# Editing a minibinder against a UspA domain protein

The target is a UspA domain-containing protein from Acetobacteraceae, and the sequence used may represent just one of its domains. The site comprised an exposed β-strand edge, a neighbouring helix bearing aromatic and aliphatic side chains, and the surrounding loops.

Target sequence: MRLLVPSDGSSTAQRAVAFALWLAQDRPTASIVLLNVQNRETLGLSDIDVATENERDLAERQSAKALHGAIKACEEAGIRFEVRSEFGPIGETIERVARDVQPDQIVMGTRGLGRVTGMLFGSTATGVVHRAHVPVTLVRPGMRLPEGARPGRPRNQGTARP

Starting binder, 86 residues: MEVKLKEGETIKVENPREFLIDLFKLAKMVLVDEEGTNFIVIFPSGGILMFRKEGKNIIILETEELTDEERDKVIDIAEKYLKKNQ

Predicted structure:
Amino acid sequence: MRLLVPSDGSSTAQRAVAFALWLAQDRPTASIVLLNVQNRETLGLSDIDVATENERDLAERQSAKALHGAIKACEEAGIRFEVRSEFGPIGETIERVARDVQPDQIVMGTRGLGRVTGMLFGSTATGVVHRAHVPVTLVRPGMRLPEGARPGRPRNQGTARP
Amino acid sequence: MEVKLKEGETIKVENPREFLIDLFKLAKMVLVDEEGTNFIVIFPSGGILMFRKEGKNIIILETEELTDEERDKVIDIAEKYLKKNQ
């Protein structure tokens, strides 16, 4: 079993790493691919042309910083893992790496951006789910489950059905 | 023991992690909370299975628009891991 786990170093990303480690525990053949994707937006760079050499150094440092907690968690779990640091559009890059490493699934964090009727995800998660050729597990803070009916779903007045 | 995936049904499984691994292979997308407790599985058809995991108990909260094939596959997986009295 191979899991692709994109992480930006956020607390939600660390929770996604924890869930992936739980899936992989006690499986000798399991492995995790930790992925960080940087681009000019994640680095806080403007539209001003800058030498790409400086961008690569900055991207490498930011990637190492973002993955520090995830790497430590994988080391402490004693699981086989590898690290990928990439530069580009986040959703496209995640899918490109997924096609390259051939994971069984993608496990990643997301922030729910949602109305009651819509399960909106962050733009990164939406882009990944749209492009992915493998199952995507989204780990998110807080999920509100219905109390016998889903939010925004009309209730049948009178008799509930099993 | 017959699994039906009805709202409110509790399915006791011997290996919840292995059950989830097999179930997730059928999914287009899975949503899970940070505690690993509440799950929404969205299938390629757009069908939805919602459940809570409490230890070895899988508590079915809702199903919506699952195809017969998808429903049968989920039942087969659940029955593979079903806890049985010895």
């Amino acid at each position: 079993m191979r899991l692709l786990v994109p992480s930006d170093g956020s607390s939600t990303a660390q929770r996604a790493v924890a869930f992936a480690l739980w899936l992989a525990q006690d499986r000798p053949t399991a492995s995790i691919v930790l992925l960080n994707v940087q681009n000019r937006e994640t680095l806080g760079l403007s539209d001003i042309d800058v030498a790409t050499e400086n961008e690569r150094d900055l991207a490498e440092r930011q990637s190492a910083k973002a993955l520090h907690g995830a790497i430590k968690a994988c080391e402490e779990a004693g699981i086989r893992f590898e690290v990928r640091s990439e530069f580009g559009p986040i959703g496209e890059t995640i899918e490109r790496v997924a096609r390259d490493v051939q994971p069984d699934q993608i496990v990643m964090g997301t922030r729910g951006l949602g109305r009651v009727t819509g399960m909106l995800f962050g733009s990164t998660a939406t882009g990944v789910v749209h492009r992915a050729h493998v199952p995507v597990t989204l780990v998110r803070p807080g999920m509100r489950l219905p109390e016998g009916a889903r939010p925004g779903r009309p209730r049948n007045q009178g008799t509930a059905r099993p | 023991m017959e699994v039906k995936l009805k709202e409110g049904e509790t399915i006791k499984v011997e290996n919840p992690r292995e059950f989830l691994i097999d179930l997730f292979k059928l999914a287009k997308m899975v949503l899970v909370d940070e505690e690993g407790t509440n799950f929404i599985v969205i299938f390629p058809s757009g069908g939805i299975l919602m459940f809570r995991k409490e230890g070895k108990n899988i508590i079915i909260l809702e199903t919506e628009e699952l195809t017969d094939e998808e429903r049968d596959k989920v039942i087969d997986i659940a029955e593979k891991y079903l806890k049985k009295n010895q």

All structures here were modelled, and every effect on binding is a prediction rather than a measurement.

In the starting complex, the binder's second strand paired with the target's strand edge through backbone hydrogen bonds to Val136, Leu138 and Arg140. Its first helix lay against target Phe19, Trp22 and Leu23, while its later strands met the target loop around Leu145.

## Trial 1: V30Y+F39Y

The V30Y+F39Y pair was predicted to compromise affinity severely relative to the starting design. Binder Val30, in the second strand, had made backbone hydrogen bonds to target Val136 and Leu138 and rested against Thr137. Binder Phe39, in the third strand, had touched target Phe19.

With both tyrosines present, the binder could not be placed reliably, so there were no new contacts to interpret. Extra bulk at the strand pairing or a hydroxyl in a nonpolar contact could have been responsible, but the edits were not separated. The starting design remained the current lead.

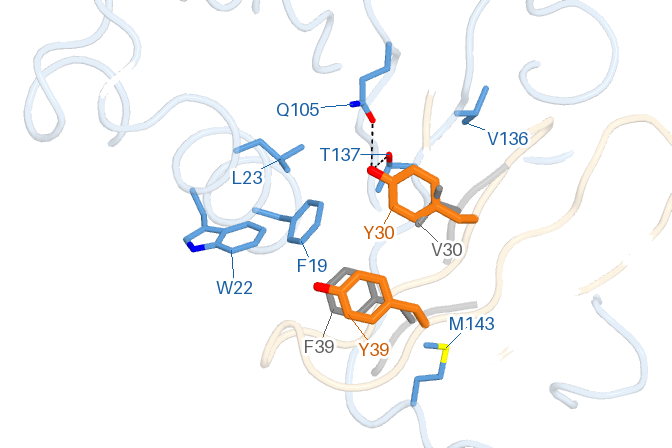
V30Y+F39Y, with old side chains in gray, new ones in orange and target residues in blue, including Phe19, Val136 and Thr137. Only one of the repeated predictions is pictured each time, with dashes for its possible hydrogen bonds; the text counts only contacts that most of the models share.

## Trial 2: F51Y+E64D

The predicted effect of F51Y+E64D on affinity was strongly detrimental. Binder Phe51, in the fourth strand, had only grazed target Leu145, and the tyrosine made no lasting target contact. In the binder's fifth strand, neither Glu64 nor the shorter aspartate engaged the target consistently.

The contacts did not explain so large a loss, though a disturbance of the binder's own fold was one possibility. Both edits were dropped.

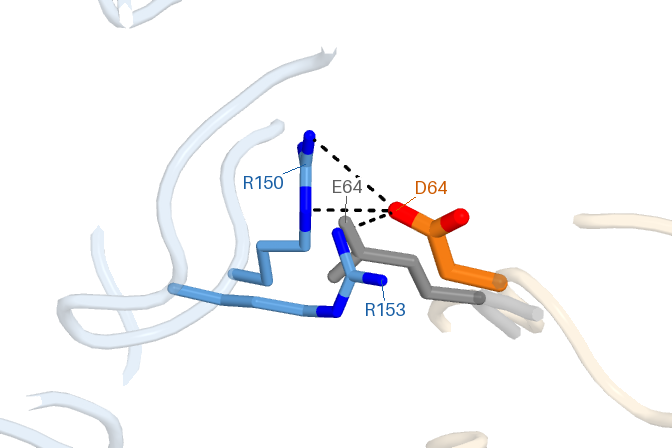
The binder's E64D edit, shown with target Arg150 and Arg153.

## Trial 3: R17K

For R17K, computed affinity showed no real departure from the current lead. Arg17, in the binder's first helix, had lain against target Trp22, Leu23 and Gln25, hydrogen-bonded to Gln25 and formed a salt bridge with Asp26. Lysine lost that bridge but still touched Trp22 and Leu23, and it bonded to the backbone of Trp22 and Gln25.

Elsewhere, binder Glu34 gained a salt bridge with target Arg15 and binder Asn38 a hydrogen bond to target Met143, while binder Phe39 left target Phe19. The exchanges may have balanced out, and Arg17 was retained.

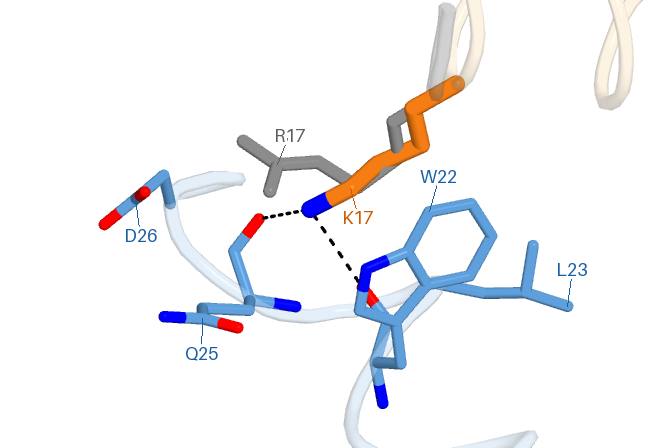
The binder's R17K edit, shown with target Trp22, Leu23, Gln25 and Asp26.

## Trial 4: K28E

The K28E edit was predicted to weaken binding. Lys28, in the binder's second strand, had paired with target Val136 through its main chain and also hydrogen-bonded to the backbone of target Val129. Glutamate preserved only the pairing, and binder Lys53 lost its contact with target Trp22.

A lysine amine can donate a hydrogen bond to a backbone carbonyl, whereas a carboxylate cannot, which plausibly accounted for the decline. Lys28 stayed.

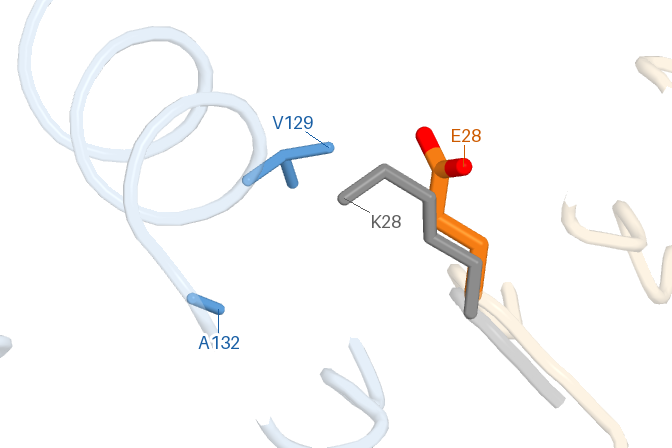
The binder's K28E edit, shown with target Val129 and Ala132.

## Trial 5: M29L

No appreciable effect on affinity was expected from M29L. Binder Met29, in the second strand, had sat against a hydrophobic patch formed by target Phe121, Val129 and Leu138. Leucine kept all of these and added Val136.

A branched nonpolar side chain of similar size was apparently tolerated, but the added contact brought no evident benefit. The edit was not carried forward.

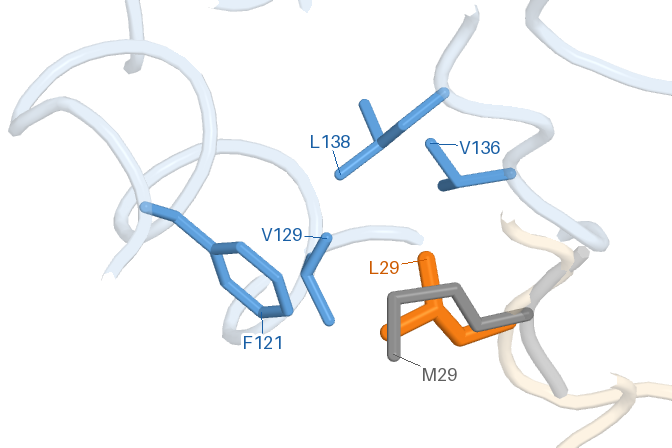
The binder's M29L edit, shown with target Phe121, Val129, Val136 and Leu138.

## Trial 6: D33G+M50E

With D33G+M50E, predicted affinity fell far below that of the current lead. Met50, in the binder's fourth strand, had leaned on target Leu145 and Pro146, whereas glutamate found no stable partner. Binder loop residue Asp33 had only brushed the target, as did its glycine replacement. The binder shifted, its Val32 losing target Val139 and its Glu34 losing both packing and backbone pairing with target Arg140.

A charge facing a nonpolar loop and a flexible glycine just past the paired strand were both plausible causes. Neither was tested alone, and neither was kept.

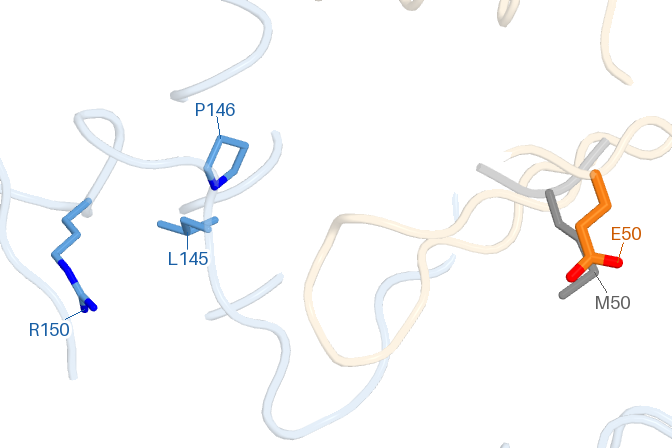
The binder's M50E edit, shown with target Leu145, Pro146 and Arg150.

## Trial 7: M29Y+D33T

The M29Y+D33T pair lowered modelled affinity. Binder Tyr29 still reached target Phe121 and Val129 but exchanged Leu138 for Val136, and binder Thr33 settled against target Met143. The pose moved, however, breaking the hydrogen bond from binder Lys28 to target Val129. Binder Val30 and Asn38 also lost their packing against target Thr137 and Leu145, respectively.

The large ring may have displaced the strand, although the threonine could not be ruled out. The current lead was unchanged.

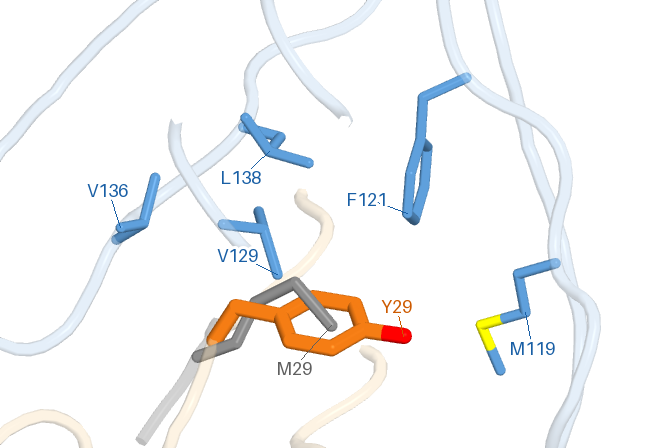
The binder's M29Y edit, shown with target Met119, Phe121, Val129, Val136 and Leu138.

## Trial 8: E7K+A27S

The computed effect of E7K+A27S on affinity was beneficial. Both positions lay in binder loops at the margin of the interface. Glu7 had just skimmed target Gly148, and lysine made no persistent contact. Ser27 touched target Pro135 as lightly as alanine had.

These contacts offered no explanation for the gain. Longer-range electrostatics or loop conformation might have contributed, but neither edit could be credited individually. Both entered the current lead.

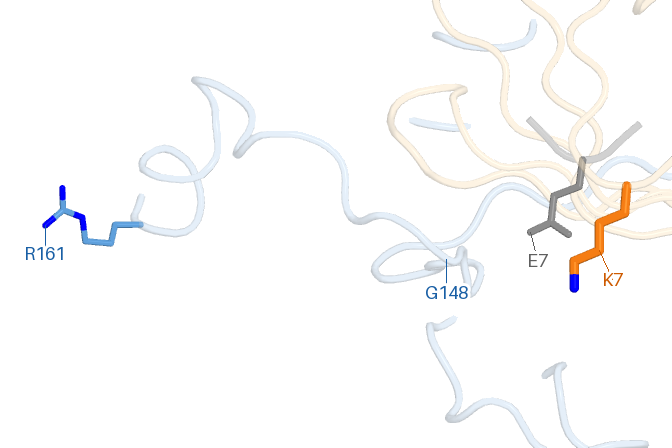
The binder's E7K edit, shown with target Gly148 and Arg161.

## Trial 9: M29A

For M29A, the affinity prediction was an improvement over the current lead. Where binder Met29 had reached target Phe121, Val129 and Leu138, alanine touched only Val129. Binder Ile21 also lost contact with target Met1.

Leucine had been neutral at position 29, and tyrosine had been part of an unfavorable pair. One reading consistent with all three was that filling this space mattered less than letting the paired strands settle without crowding. Ala29 was carried forward.

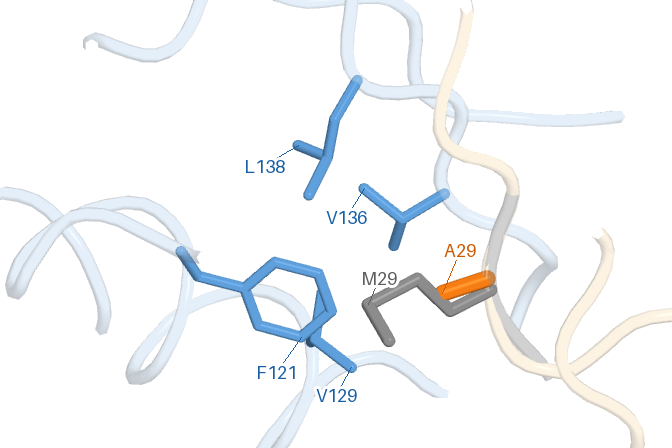
The binder's M29A edit, shown with target Phe121, Val129, Val136 and Leu138.

## Trial 10: I21Y

The I21Y edit was predicted to compromise affinity. In the current lead, Ile21 of the binder's first helix rested on target Leu23. Tyrosine instead reached target Met1, Arg27, Asp104 and Gln105, hydrogen-bonding to Asp104.

The binder moved as well. Its Lys28 gained a hydrogen bond to the backbone of target Ala132 and its Leu31 met target Met143, but its Met50 left target Pro146. The new contacts apparently did not compensate for the compact hydrophobic fit and the original pose, and Ile21 stayed.

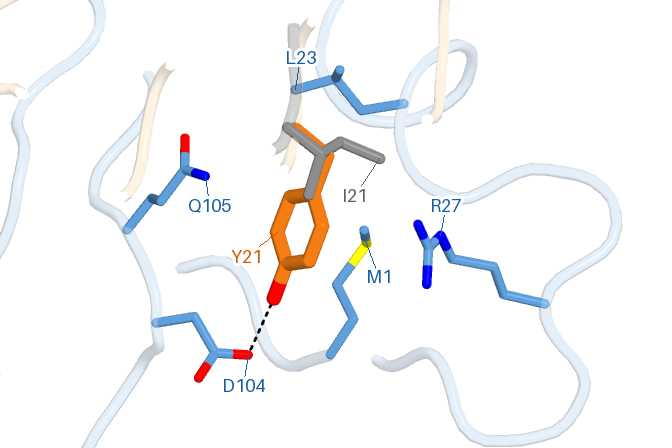
The binder's I21Y edit, shown with target Met1, Leu23, Arg27, Asp104 and Gln105.

## Trial 11: G8Q+N38Y

Essentially no effect on affinity was expected from G8Q+N38Y. Position 8, in the binder's first strand, had no regular target partner as either glycine or glutamine. In the third strand, Tyr38 lay against target Leu145 as asparagine had, although the pose shifted.

The larger ring found no additional partner, which may explain the level result. Neither edit was adopted.

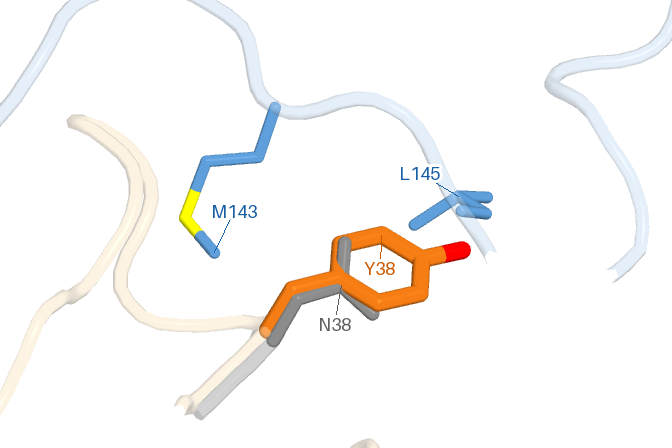
The binder's N38Y edit, shown with target Met143 and Leu145.

## Trial 12: I40L

With I40L, modelled affinity stayed about level with the current lead. Ile40, in the binder's third strand, had contacted target Leu145, whereas leucine contacted Val116. Binder Glu34 gained a hydrogen bond to target Thr12, and binder Leu31 lost target Leu138.

This looked like a trade between comparable hydrophobic contacts, and Ile40 remained.

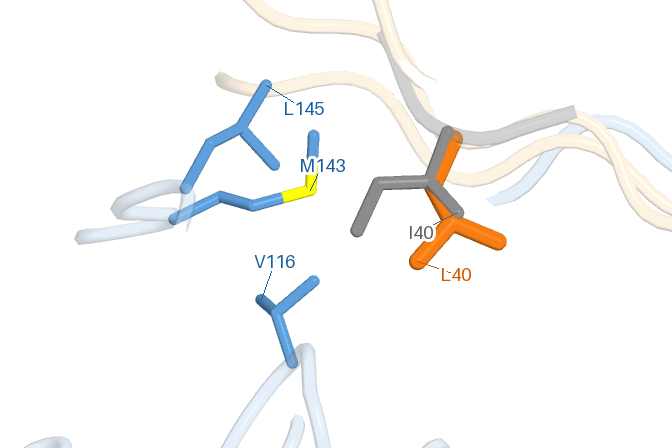
The binder's I40L edit, shown with target Val116, Met143 and Leu145.

## Trial 13: K7R

The K7R edit was predicted to leave affinity much as it was. Unlike the lysine in this binder loop, arginine hydrogen-bonded to the backbone of target Arg153. The pose shifted, and binder Ile21 picked up target Met1 and Arg27.

Arg153 lay in the target's probably flexible C-terminal tail, where an exposed hydrogen bond might be worth little. The current lead kept Lys7.

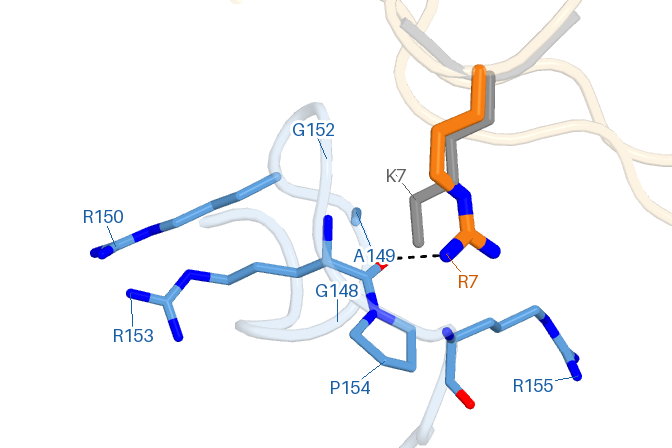
The binder's K7R edit, shown with target residues including Gly148, Arg150, Arg153 and Arg155.

## Trial 14: L61F

The predicted effect of L61F on affinity was favorable. Leu61, in the binder's fifth strand, had touched target Leu145, and phenylalanine kept the same partner. The new contacts appeared elsewhere: binder Leu31 met target Arg140 and Met143, and binder Glu34 hydrogen-bonded to the backbone of target Gly142.

The broader aromatic face may have supported Leu145 in a way that seated the preceding loop more closely against the binder. Phe61 joined the current lead.

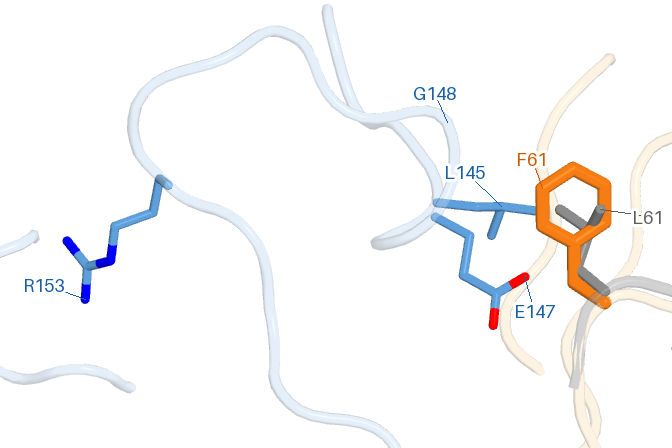
The binder's L61F edit, shown with target Leu145, Glu147, Gly148 and Arg153.

## Trial 15: V30L

For V30L, computed affinity declined from the current lead. Binder Leu30 preserved valine's backbone hydrogen bonds to target Val136 and Leu138 and its packing against Thr137. Binder Phe24 gained target Leu23, while binder Asn38 lost target Met143.

The local contacts did not account for the decline. Valine's β-branching favors an extended backbone, so it may have suited this strand better, a reading also compatible with the earlier tyrosine pair. Val30 was kept.

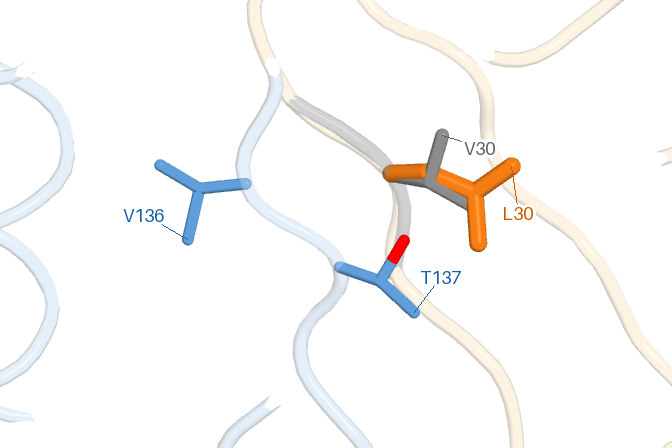
The binder's V30L edit, shown with target Val136 and Thr137.

## The final design and the target's preferences

The best design came from trial 14 and carried E7K+A27S+M29A+L61F. Its predicted binding was far better than that of the starting design, and its interface was modelled with confidence.

Final binder sequence: MEVKLKKGETIKVENPREFLIDLFKLSKAVLVDEEGTNFIVIFPSGGILMFRKEGKNIIIFETEELTDEERDKVIDIAEKYLKKNQ

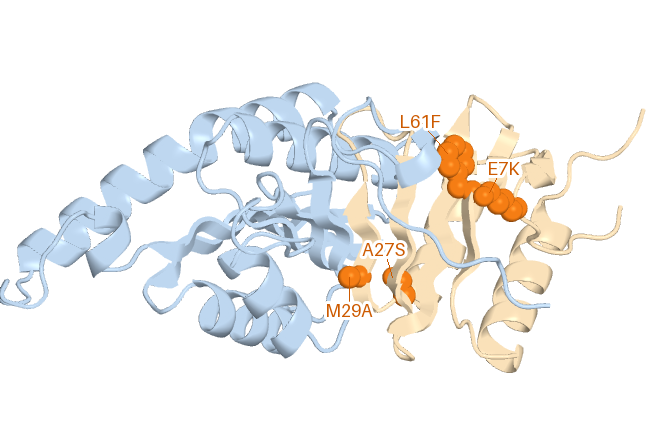
The whole final complex, with the target in pale blue, the binder in pale orange and the side chains that differ from the start as orange spheres.

The predictions favored a binder whose residues 28 to 32 paired with the target backbone from Val136 to Arg140. Along that binder strand, they preferred a hydrogen-bond donor such as lysine at 28, a small alanine at 29 and a compact valine at 30. Binder Leu31 and Val32 supplied hydrophobic packing, though neither was varied.

On one flank, the models favored nonpolar support for the target loop from Met143 to Pro146, with phenylalanine at binder position 61, an aliphatic residue at 40 and probably methionine at 50. On the other, binder Leu20, Ile21 and Phe24 covered target Trp22, Leu23 and Phe19, and either arginine or lysine served at binder position 17. Binder Lys7 and Ser27 were favored together, for reasons that remained unclear.

The predictions argued against glutamate at binder position 28, tyrosine at 21 and extra bulk at 30. The steepest losses came from V30Y+F39Y, F51Y+E64D and D33G+M50E, each of which could be judged only as a pair. Overall, they appeared to favor a well-seated strand pairing with hydrophobic support on both sides over side chains that simply reached more of the target.